# A minibinder against a glutathione-specific gamma-glutamylcyclotransferase

The starting design is a helical, 63-residue minibinder against a glutathione-specific gamma-glutamylcyclotransferase from Alphaproteobacteria. Every structure and outcome here is a model's prediction, with no experiment behind it.

Target sequence: MSERFEITRATLMDDRISPPMQKAVDQGLVTPTPEDERERNRQDHLRRHPRSEDLHVFGFGSLMWNPAFEVAGSHPALVRGWRRRFNLWLSIGRGTPDFPGLSLGLEPGGSVRGLALRISAARIDSETRLLWRREMFAGAYRPIWVMADLGDRVVPAASFAINRAYERYAADIPLAVQARHIALAEGPLGPCIDYLENTVRILNAIGQTSGAMHTLLDAARQFR

Starting design: MEEYLERASKYLTKEELEKIKEALENKGEDESPEDVFYTAMNELFDDIEKLRKVAYDLAKMRR

The predicted pose of the binder on its target:
Amino acid sequence: MSERFEITRATLMDDRISPPMQKAVDQGLVTPTPEDERERNRQDHLRRHPRSEDLHVFGFGSLMWNPAFEVAGSHPALVRGWRRRFNLWLSIGRGTPDFPGLSLGLEPGGSVRGLALRISAARIDSETRLLWRREMFAGAYRPIWVMADLGDRVVPAASFAINRAYERYAADIPLAVQARHIALAEGPLGPCIDYLENTVRILNAIGQTSGAMHTLLDAARQFR
Amino acid sequence: MEEYLERASKYLTKEELEKIKEALENKGEDESPEDVFYTAMNELFDDIEKLRKVAYDLAKMRR
Repeated sequence: MSERFEITRATLMDDRISPPMQKAVDQGLVTPTPEDERERNRQDHLRRHPRSEDLHVFGFGSLMWNPAFEVAGSHPALVRGWRRRFNLWLSIGRGTPDFPGLSLGLEPGGSVRGLALRISAARIDSETRLLWRREMFAGAYRPIWVMADLGDRVVPAASFAINRAYERYAADIPLAVQARHIALAEGPLGPCIDYLENTVRILNAIGQTSGAMHTLLDAARQFR
Repeated sequence: MEEYLERASKYLTKEELEKIKEALENKGEDESPEDVFYTAMNELFDDIEKLRKVAYDLAKMRR
């Protein structure tokens, strides 16, 4: 009964909506942004980035462990003035309408560690099309530019902030509620807890071995 | 923080700079001044060229 799929470069290159996602669209659970509108958004956001220069993308969640586009290199990065929150309910993907999962979004304030993912200049057009198909499928996010501190230098990076007007946006979800839904929700992309576990794995690898994501993971594991 | 403001002022209008100064004056005790500076500046950015210029100039402070 439950349909499964993966987000990979190959599946993003396939310009068809996956069967589980098409079912969600048919049921009114998500309203896809028209392709021409998404493409205009992409072109507008990248308008002033010189095509002869590599592009950095700042990943703070699933892009860190599953970018699904060709990455020419990656580097640990600190972004100030933005923070990572579980502030998006997922009725699809890693949850269901009856028991939603959660996804990460950036919101103003604080700071966040993640990865600066580099796209070679020659591949910017092809790989950002895949990135927008993934992140800008519906209205949950808006594209932003951030200053990514790599330690020895600071680079501008494209990234995505939560759209606070989105119907499934939720501010200030209590820790116990986050933990319960992360621990127990599952959808076509798999268990929601895998998302948090993979995120924490990358944070550990880049030297952030404690913090809010680690505390949340410990709490989520208590429900299992 | 004075150095951050001096460097950013080259790329911002007087009104934009005053918004950043106001945010810094109103920061909470537990907030990092750098995080408050960037939060306020991020509200001003919809222009990658301003972001790039400010970022490169601030990077010189790191030596």

The binder's helix 3 lies across target Arg80, Trp82, Gly109, Gly110 and Met147, with its Glu34 and Asp35 forming salt bridges to Arg80. Helix 4 covers target Trp145 and Met147, and its Arg62 pairs with target Asp149.

Each variant edits the parent sequence, the best binder so far, and is discarded unless it becomes the new parent.

## Helix 4 and target Trp145

Problem: How does the Ile48Tyr, Leu51Tyr, Tyr56Glu variant bind compared with the parent sequence?

Solution: It is predicted to bind about as well. Position 48 extends its reach from target Trp145 to Arg48 and Pro156, while position 51 keeps Met147 but loses Trp145. These changes may cancel. Position 56 stays clear of the target.

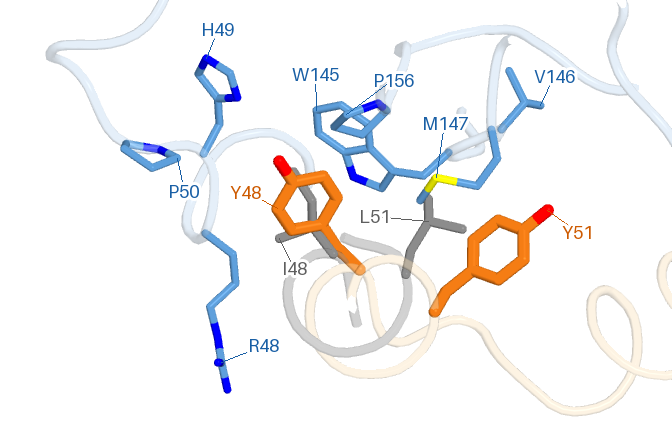
Ile48Tyr and Leu51Tyr near target Trp145 and Met147, with old side chains gray, new ones orange and target residues blue. Throughout, dashed lines are the polar contacts of just the one model drawn; the discussion ignores those that don't recur across predictions.

## Helix 3 and its flanks

Problem: What do Gly28Pro, Glu31Asp and Asp35Glu do to binding?

Solution: They enhance predicted binding, giving a new parent sequence. The pose shifts, and the previously idle loop position 31 forms a salt bridge with target Arg83 and a hydrogen bond to the Gly110 backbone. The longer Glu35 trades target Arg80 for a hydrogen bond to Ser111. These polar links may explain the gain, though Pro28 could also help by stiffening the loop.

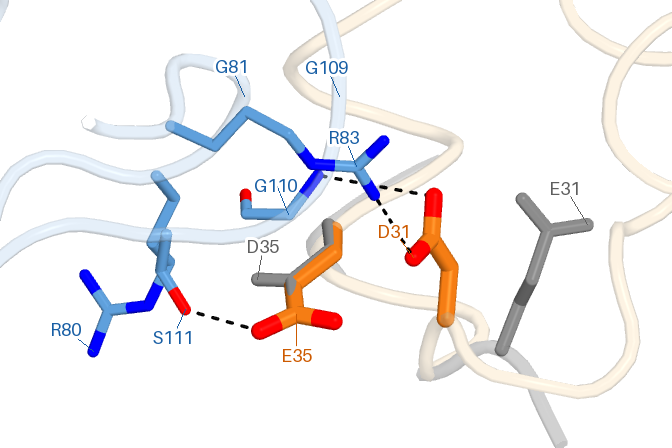
Asp35Glu and Glu31Asp near target Arg83, Gly110 and Ser111.

Problem: Does the Asn42Ser, Ile48Pro variant gain or lose affinity?

Solution: It gains predicted affinity and becomes the parent sequence. Asn42 merely rests against target Trp82, whereas the smaller serine also hydrogen-bonds to it and to the Trp145 backbone. Proline, well suited to a helix's first turn, adds target His49 to the Arg48, Trp145 and Pro156 that isoleucine now reaches. Either edit could be responsible.

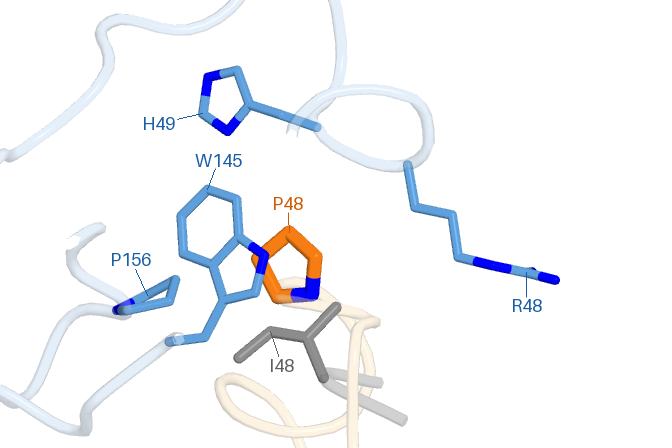
Ile48Pro among target Arg48, His49, Trp145 and Pro156.

Problem: How does the Glu34Asp, Glu43Ala variant compare with its parent?

Solution: Modelled binding is far weaker, with no reliable placement on the target. In the parent, Glu34 has no lasting contact, but Glu43 lies against target Trp82 and pairs with Arg142. Alanine lacks that reach and charge, making it the likelier cause.

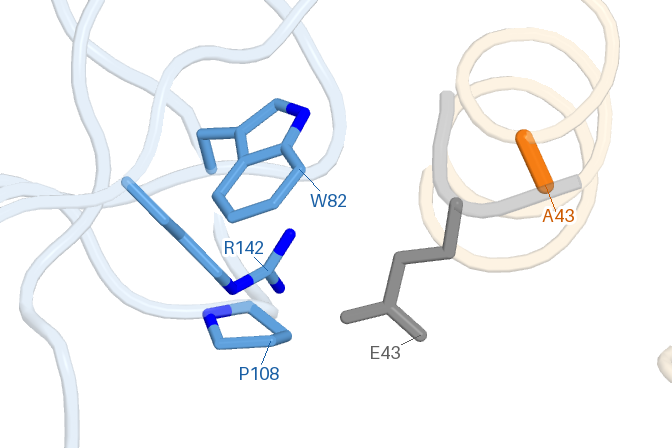
Glu43Ala near target Trp82 and Arg142.

Problem: What effect do Glu34Asp and Glu35Asn have?

Solution: They leave predicted binding about unchanged. Asn35 hydrogen-bonds to the target's Gly110 backbone in place of Ser111, and binder Asp31 loses its salt bridge without evident cost. Asp34, still out of contact, is tolerated here, which strengthens the suspicion against Glu43Ala.

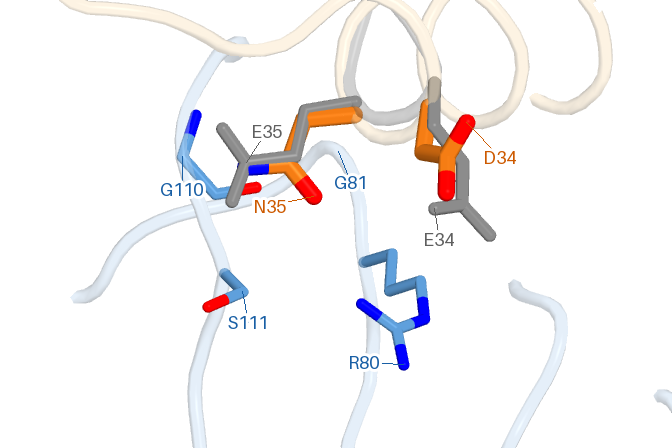
Glu35Asn and Glu34Asp near target Arg80, Gly110 and Ser111.

Problem: Does affinity rise or fall with Glu34Ser and Glu35Pro?

Solution: Predicted affinity falls sharply, and the model cannot dock the binder with confidence. Proline cannot make the side-chain hydrogen bonds that glutamate or asparagine offers near target Gly110, and it may distort helix 3. Ser34's share is unknown.

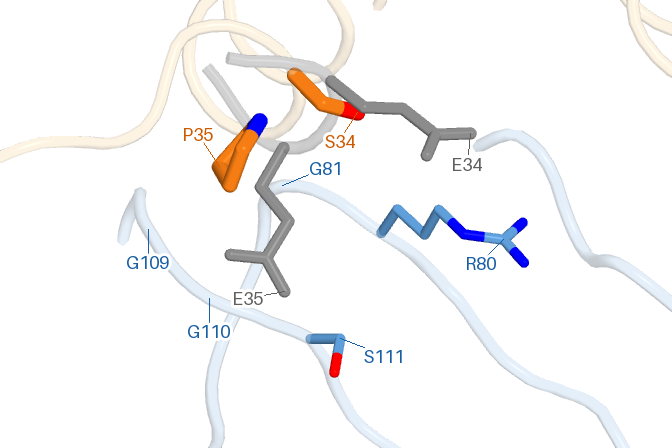
Glu35Pro and Glu34Ser near target Gly110 and Ser111.

## The helices and adjoining loops

Problem: How well does the Pro48Ile, Leu51Ile, Val54Phe variant bind?

Solution: It is predicted to bind more weakly than its parent. All three positions keep their partners, and Ile51 adds target Pro156, but binder Ser42 loses its bond to the Trp145 backbone. The reshaped side chains may seat the helices less well.

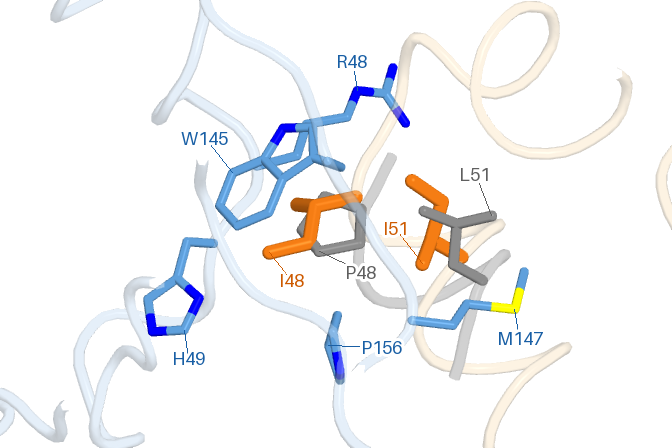
Pro48Ile and Leu51Ile near target Trp145, Met147 and Pro156.

Problem: What do Thr13Asp and Thr39Pro do to binding?

Solution: They impair modelled binding. Position 13 makes no contact either way. Thr39 hydrogen-bonds to the target's Gly81 backbone; proline keeps the packing and adds Trp82, but lacks a hydroxyl and may strain the helix. Binder Asp31 also loses its polar links.

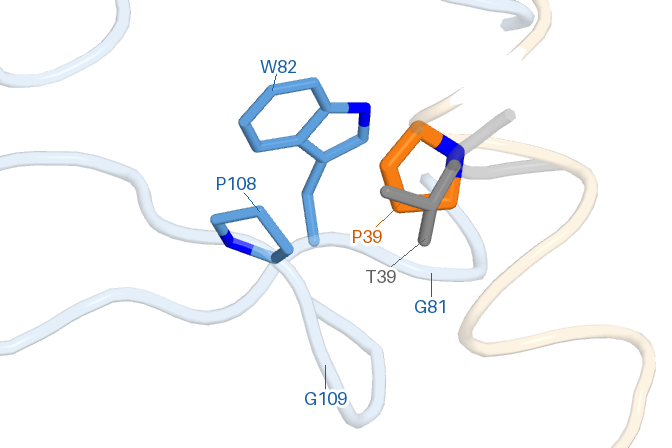
Thr39Pro near target Gly81, Trp82 and Pro108.

Problem: Does the Asp31Ala, Leu51Phe variant gain or lose affinity?

Solution: It loses a great deal of predicted affinity. Ala31 gives up target Arg83, Gly109 and Gly110. Phe51 adds Val146 and Pro156 to leucine's Trp145 and Met147, yet more contact need not mean a better fit. Either the detached loop or the bulkier ring could be at fault.

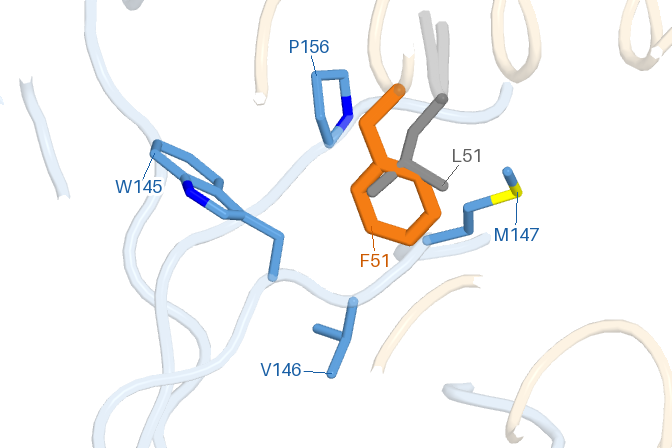
Leu51Phe against target Trp145, Val146, Met147 and Pro156.

Problem: How does the Asp47Ala, Glu49Lys variant compare with the parent sequence?

Solution: It is expected to bind far more weakly. Lys49 stays beside target Pro50 and removes a like-charge pairing with Glu53, which ought to help. However, Asp47's salt bridge to target Arg48 dwindles to a graze with alanine, a loss that plausibly dominates.

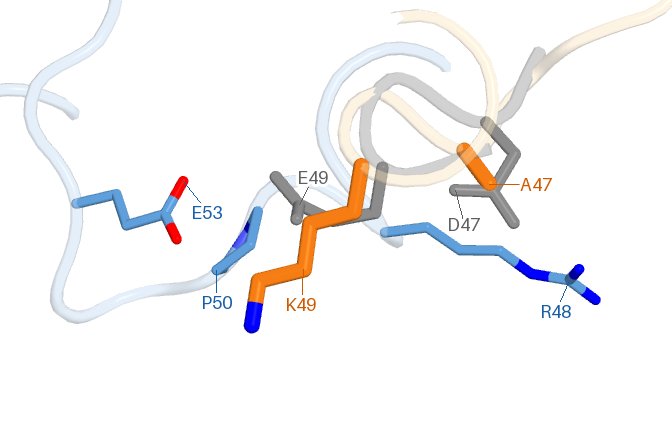
Glu49Lys and Asp47Ala near target Arg48, Pro50 and Glu53.

## Helix 4 near target Val154 and Pro156

Problem: What effect do Ala55Gly and Tyr56Glu have?

Solution: They enhance predicted binding, and this variant becomes the parent sequence. Ala55 rests on target Val154, while glycine only brushes it and Met147. Glu56 grazes Val154, where tyrosine made no lasting contact. Such faint contacts do not explain the gain.

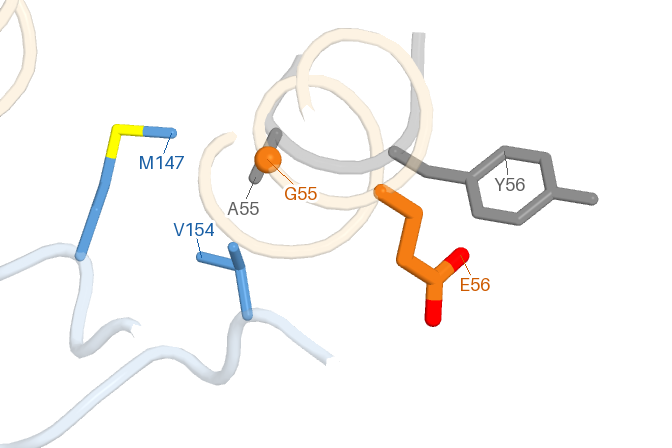
Ala55Gly and Tyr56Glu near target Met147 and Val154.

Problem: Does affinity rise or fall with Glu29Lys and Arg52Leu?

Solution: Predicted affinity falls. Position 29 remains out of contact. Leu52 adds target Val154 to arginine's Pro156, but binder Arg62 loses its salt bridge to target Asp149, so the extra nonpolar contact may come at a price further along the helix.

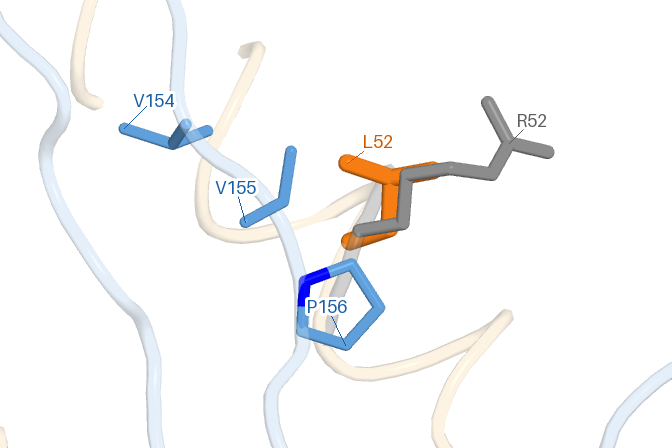
Arg52Leu near target Val154 and Pro156.

## Around target Gly81 and Met147

Problem: How well does the Thr39Ala, Met41Leu, Met61Leu variant bind?

Solution: It binds more weakly than its parent in the model. Leu41 keeps methionine's contact with target Met147, and position 61 touches nothing. Ala39 still meets target Gly81 and Pro108 but loses the hydrogen bond, as proline does, again suggesting that the hydroxyl matters.

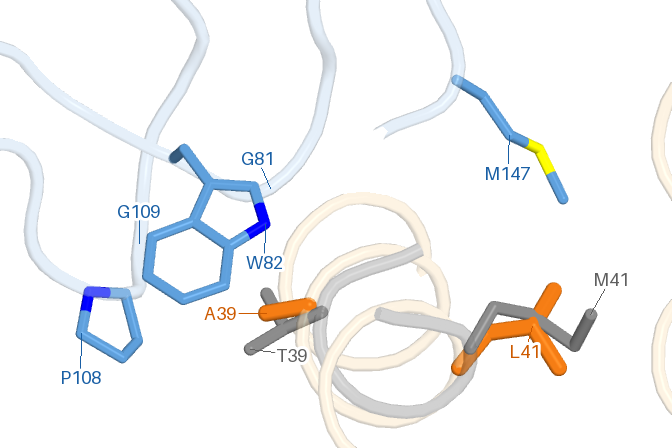
Thr39Ala and Met41Leu near target Gly81, Pro108 and Met147.

Problem: What do Leu51Lys and Arg52Ile do to binding?

Solution: They severely impair predicted binding. Ile52 retains target Pro156, but Lys51 keeps only Trp145, losing Met147. A charge probably suits this nonpolar patch poorly. Binder Val54 also leaves Met147, and Ser42 loses its bond to the Trp145 backbone.

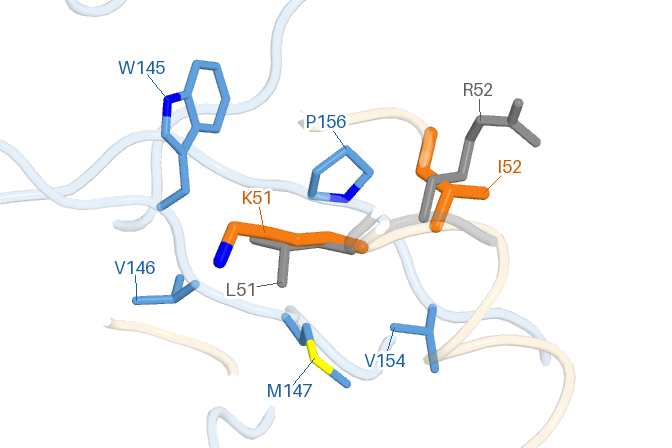
Leu51Lys and Arg52Ile near target Trp145, Met147 and Pro156.

Problem: Does the Lys27Gln, Tyr38Ser, Arg52Leu variant gain or lose affinity?

Solution: It loses predicted affinity. Tyr38 spans target Arg80 and Met147, whereas serine reaches only Arg80. Position 27 makes no contact, and Leu52 keeps target Pro156. Arg52Leu recurs in a weaker variant, but is not isolated.

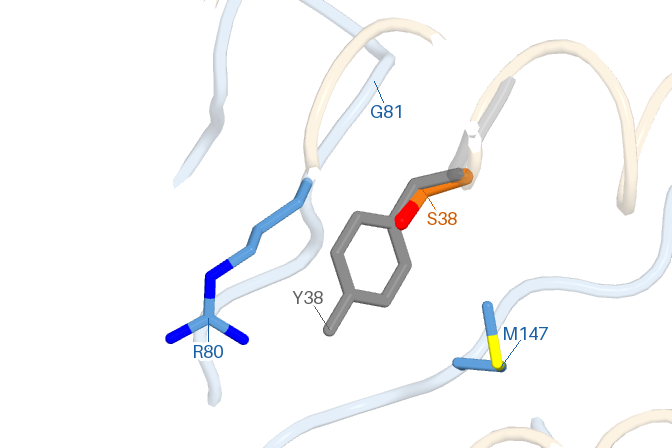
Tyr38Ser near target Arg80 and Met147.

Problem: How does the Tyr38Ser, Leu58Phe variant compare with its parent?

Solution: It is predicted to bind much the same. Ser38 again loses target Met147, and Phe58 gives up leucine's faint touch there. Binder Glu34 gains a salt bridge to target Arg80, as in the previous variant. Tyr38 looks replaceable, which shifts suspicion for that loss toward Gln27 or Leu52.

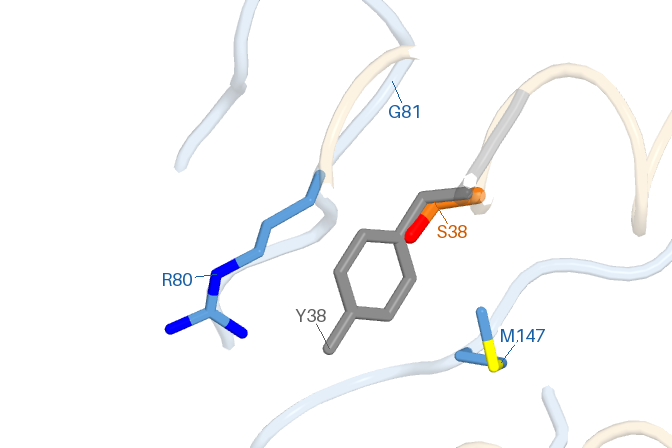
Tyr38Ser beside target Arg80, Gly81 and Met147.

Problem: What effect do Lys27Gln and Thr39Ala have?

Solution: They greatly impair modelled binding, although binder Glu34 again pairs with target Arg80. Ala39 loses both the hydrogen bond to target Gly81 and the contact with Pro108. That fits the other edits at position 39, though Gln27, still out of contact, may contribute indirectly.

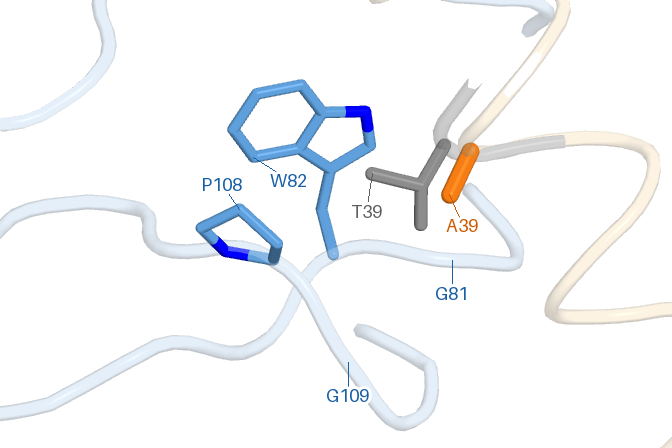
Thr39Ala near target Gly81 and Pro108.

## The start of helix 4

Problem: Does affinity rise or fall with Pro48Glu, Glu49Asp and Arg52Gln?

Solution: Predicted affinity falls steeply. All three positions lose their hold on the target, including Pro48's nest among Arg48, His49, Trp145 and Pro156. Binder Asp46 also loses its salt bridge to target Arg47. Putting a charge in that nest may dislodge this end of the helix.

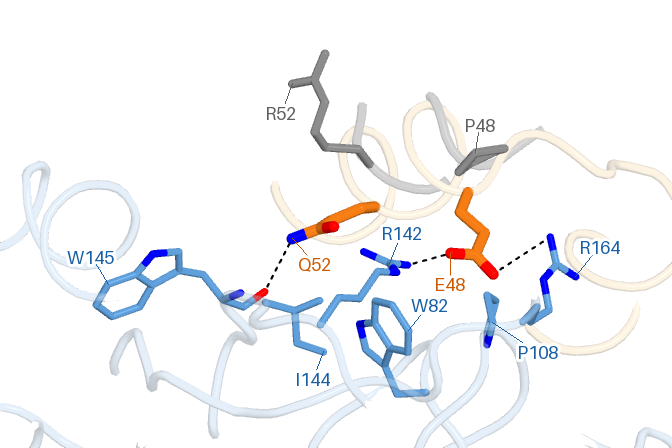
Pro48Glu and Arg52Gln with target Trp82, Arg142 and Trp145, the old binder overlaid on the new pose.

## The whole interface

The best design carries Gly28Pro, Glu31Asp, Asp35Glu, Asn42Ser, Ile48Pro, Ala55Gly and Tyr56Glu. It is predicted to bind far better than the start, with a confidently modelled interface.

Final design: MEEYLERASKYLTKEELEKIKEALENKPEDDSPEEVFYTAMSELFDDPEKLRKVGEDLAKMRR

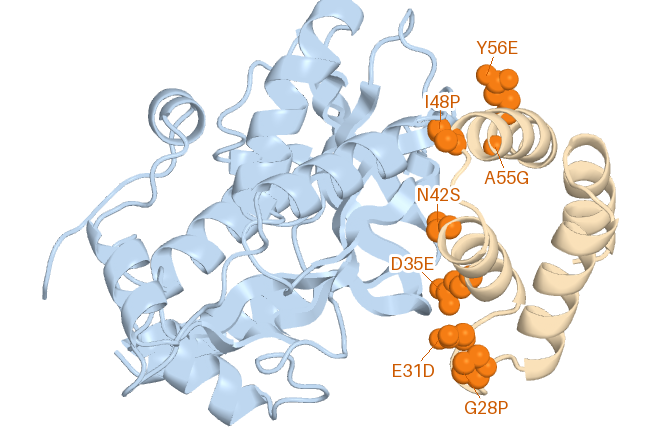
The final complex, with the target pale blue, the binder pale orange and side chains that differ from the start as orange spheres.

The predictions favor a nonpolar center ringed by polar links, though grouped edits leave individual credit uncertain. At the center, they favor binder Pro48 and Leu51 over target Trp145, with Met41, Leu51 and Val54 against Met147 and Arg52 beside Pro156. Along helix 3, they favor small hydroxyl side chains, Thr39 for the target's Gly81 backbone and Ser42 for Trp82 and the Trp145 backbone, plus glutamate or asparagine at 35. At the rim, they favor binder acids facing target arginines: Asp31 with Arg83, Glu43 with Arg142, Asp46 with Arg47, and Asp47 with Arg48.

Binder positions 34 and 38 look more forgiving. The predictions argue against proline at 35 or 39, charges at 48 or 51, alanine at 31, 39, 43 or 47, and enlarging side chains simply to touch more of the target.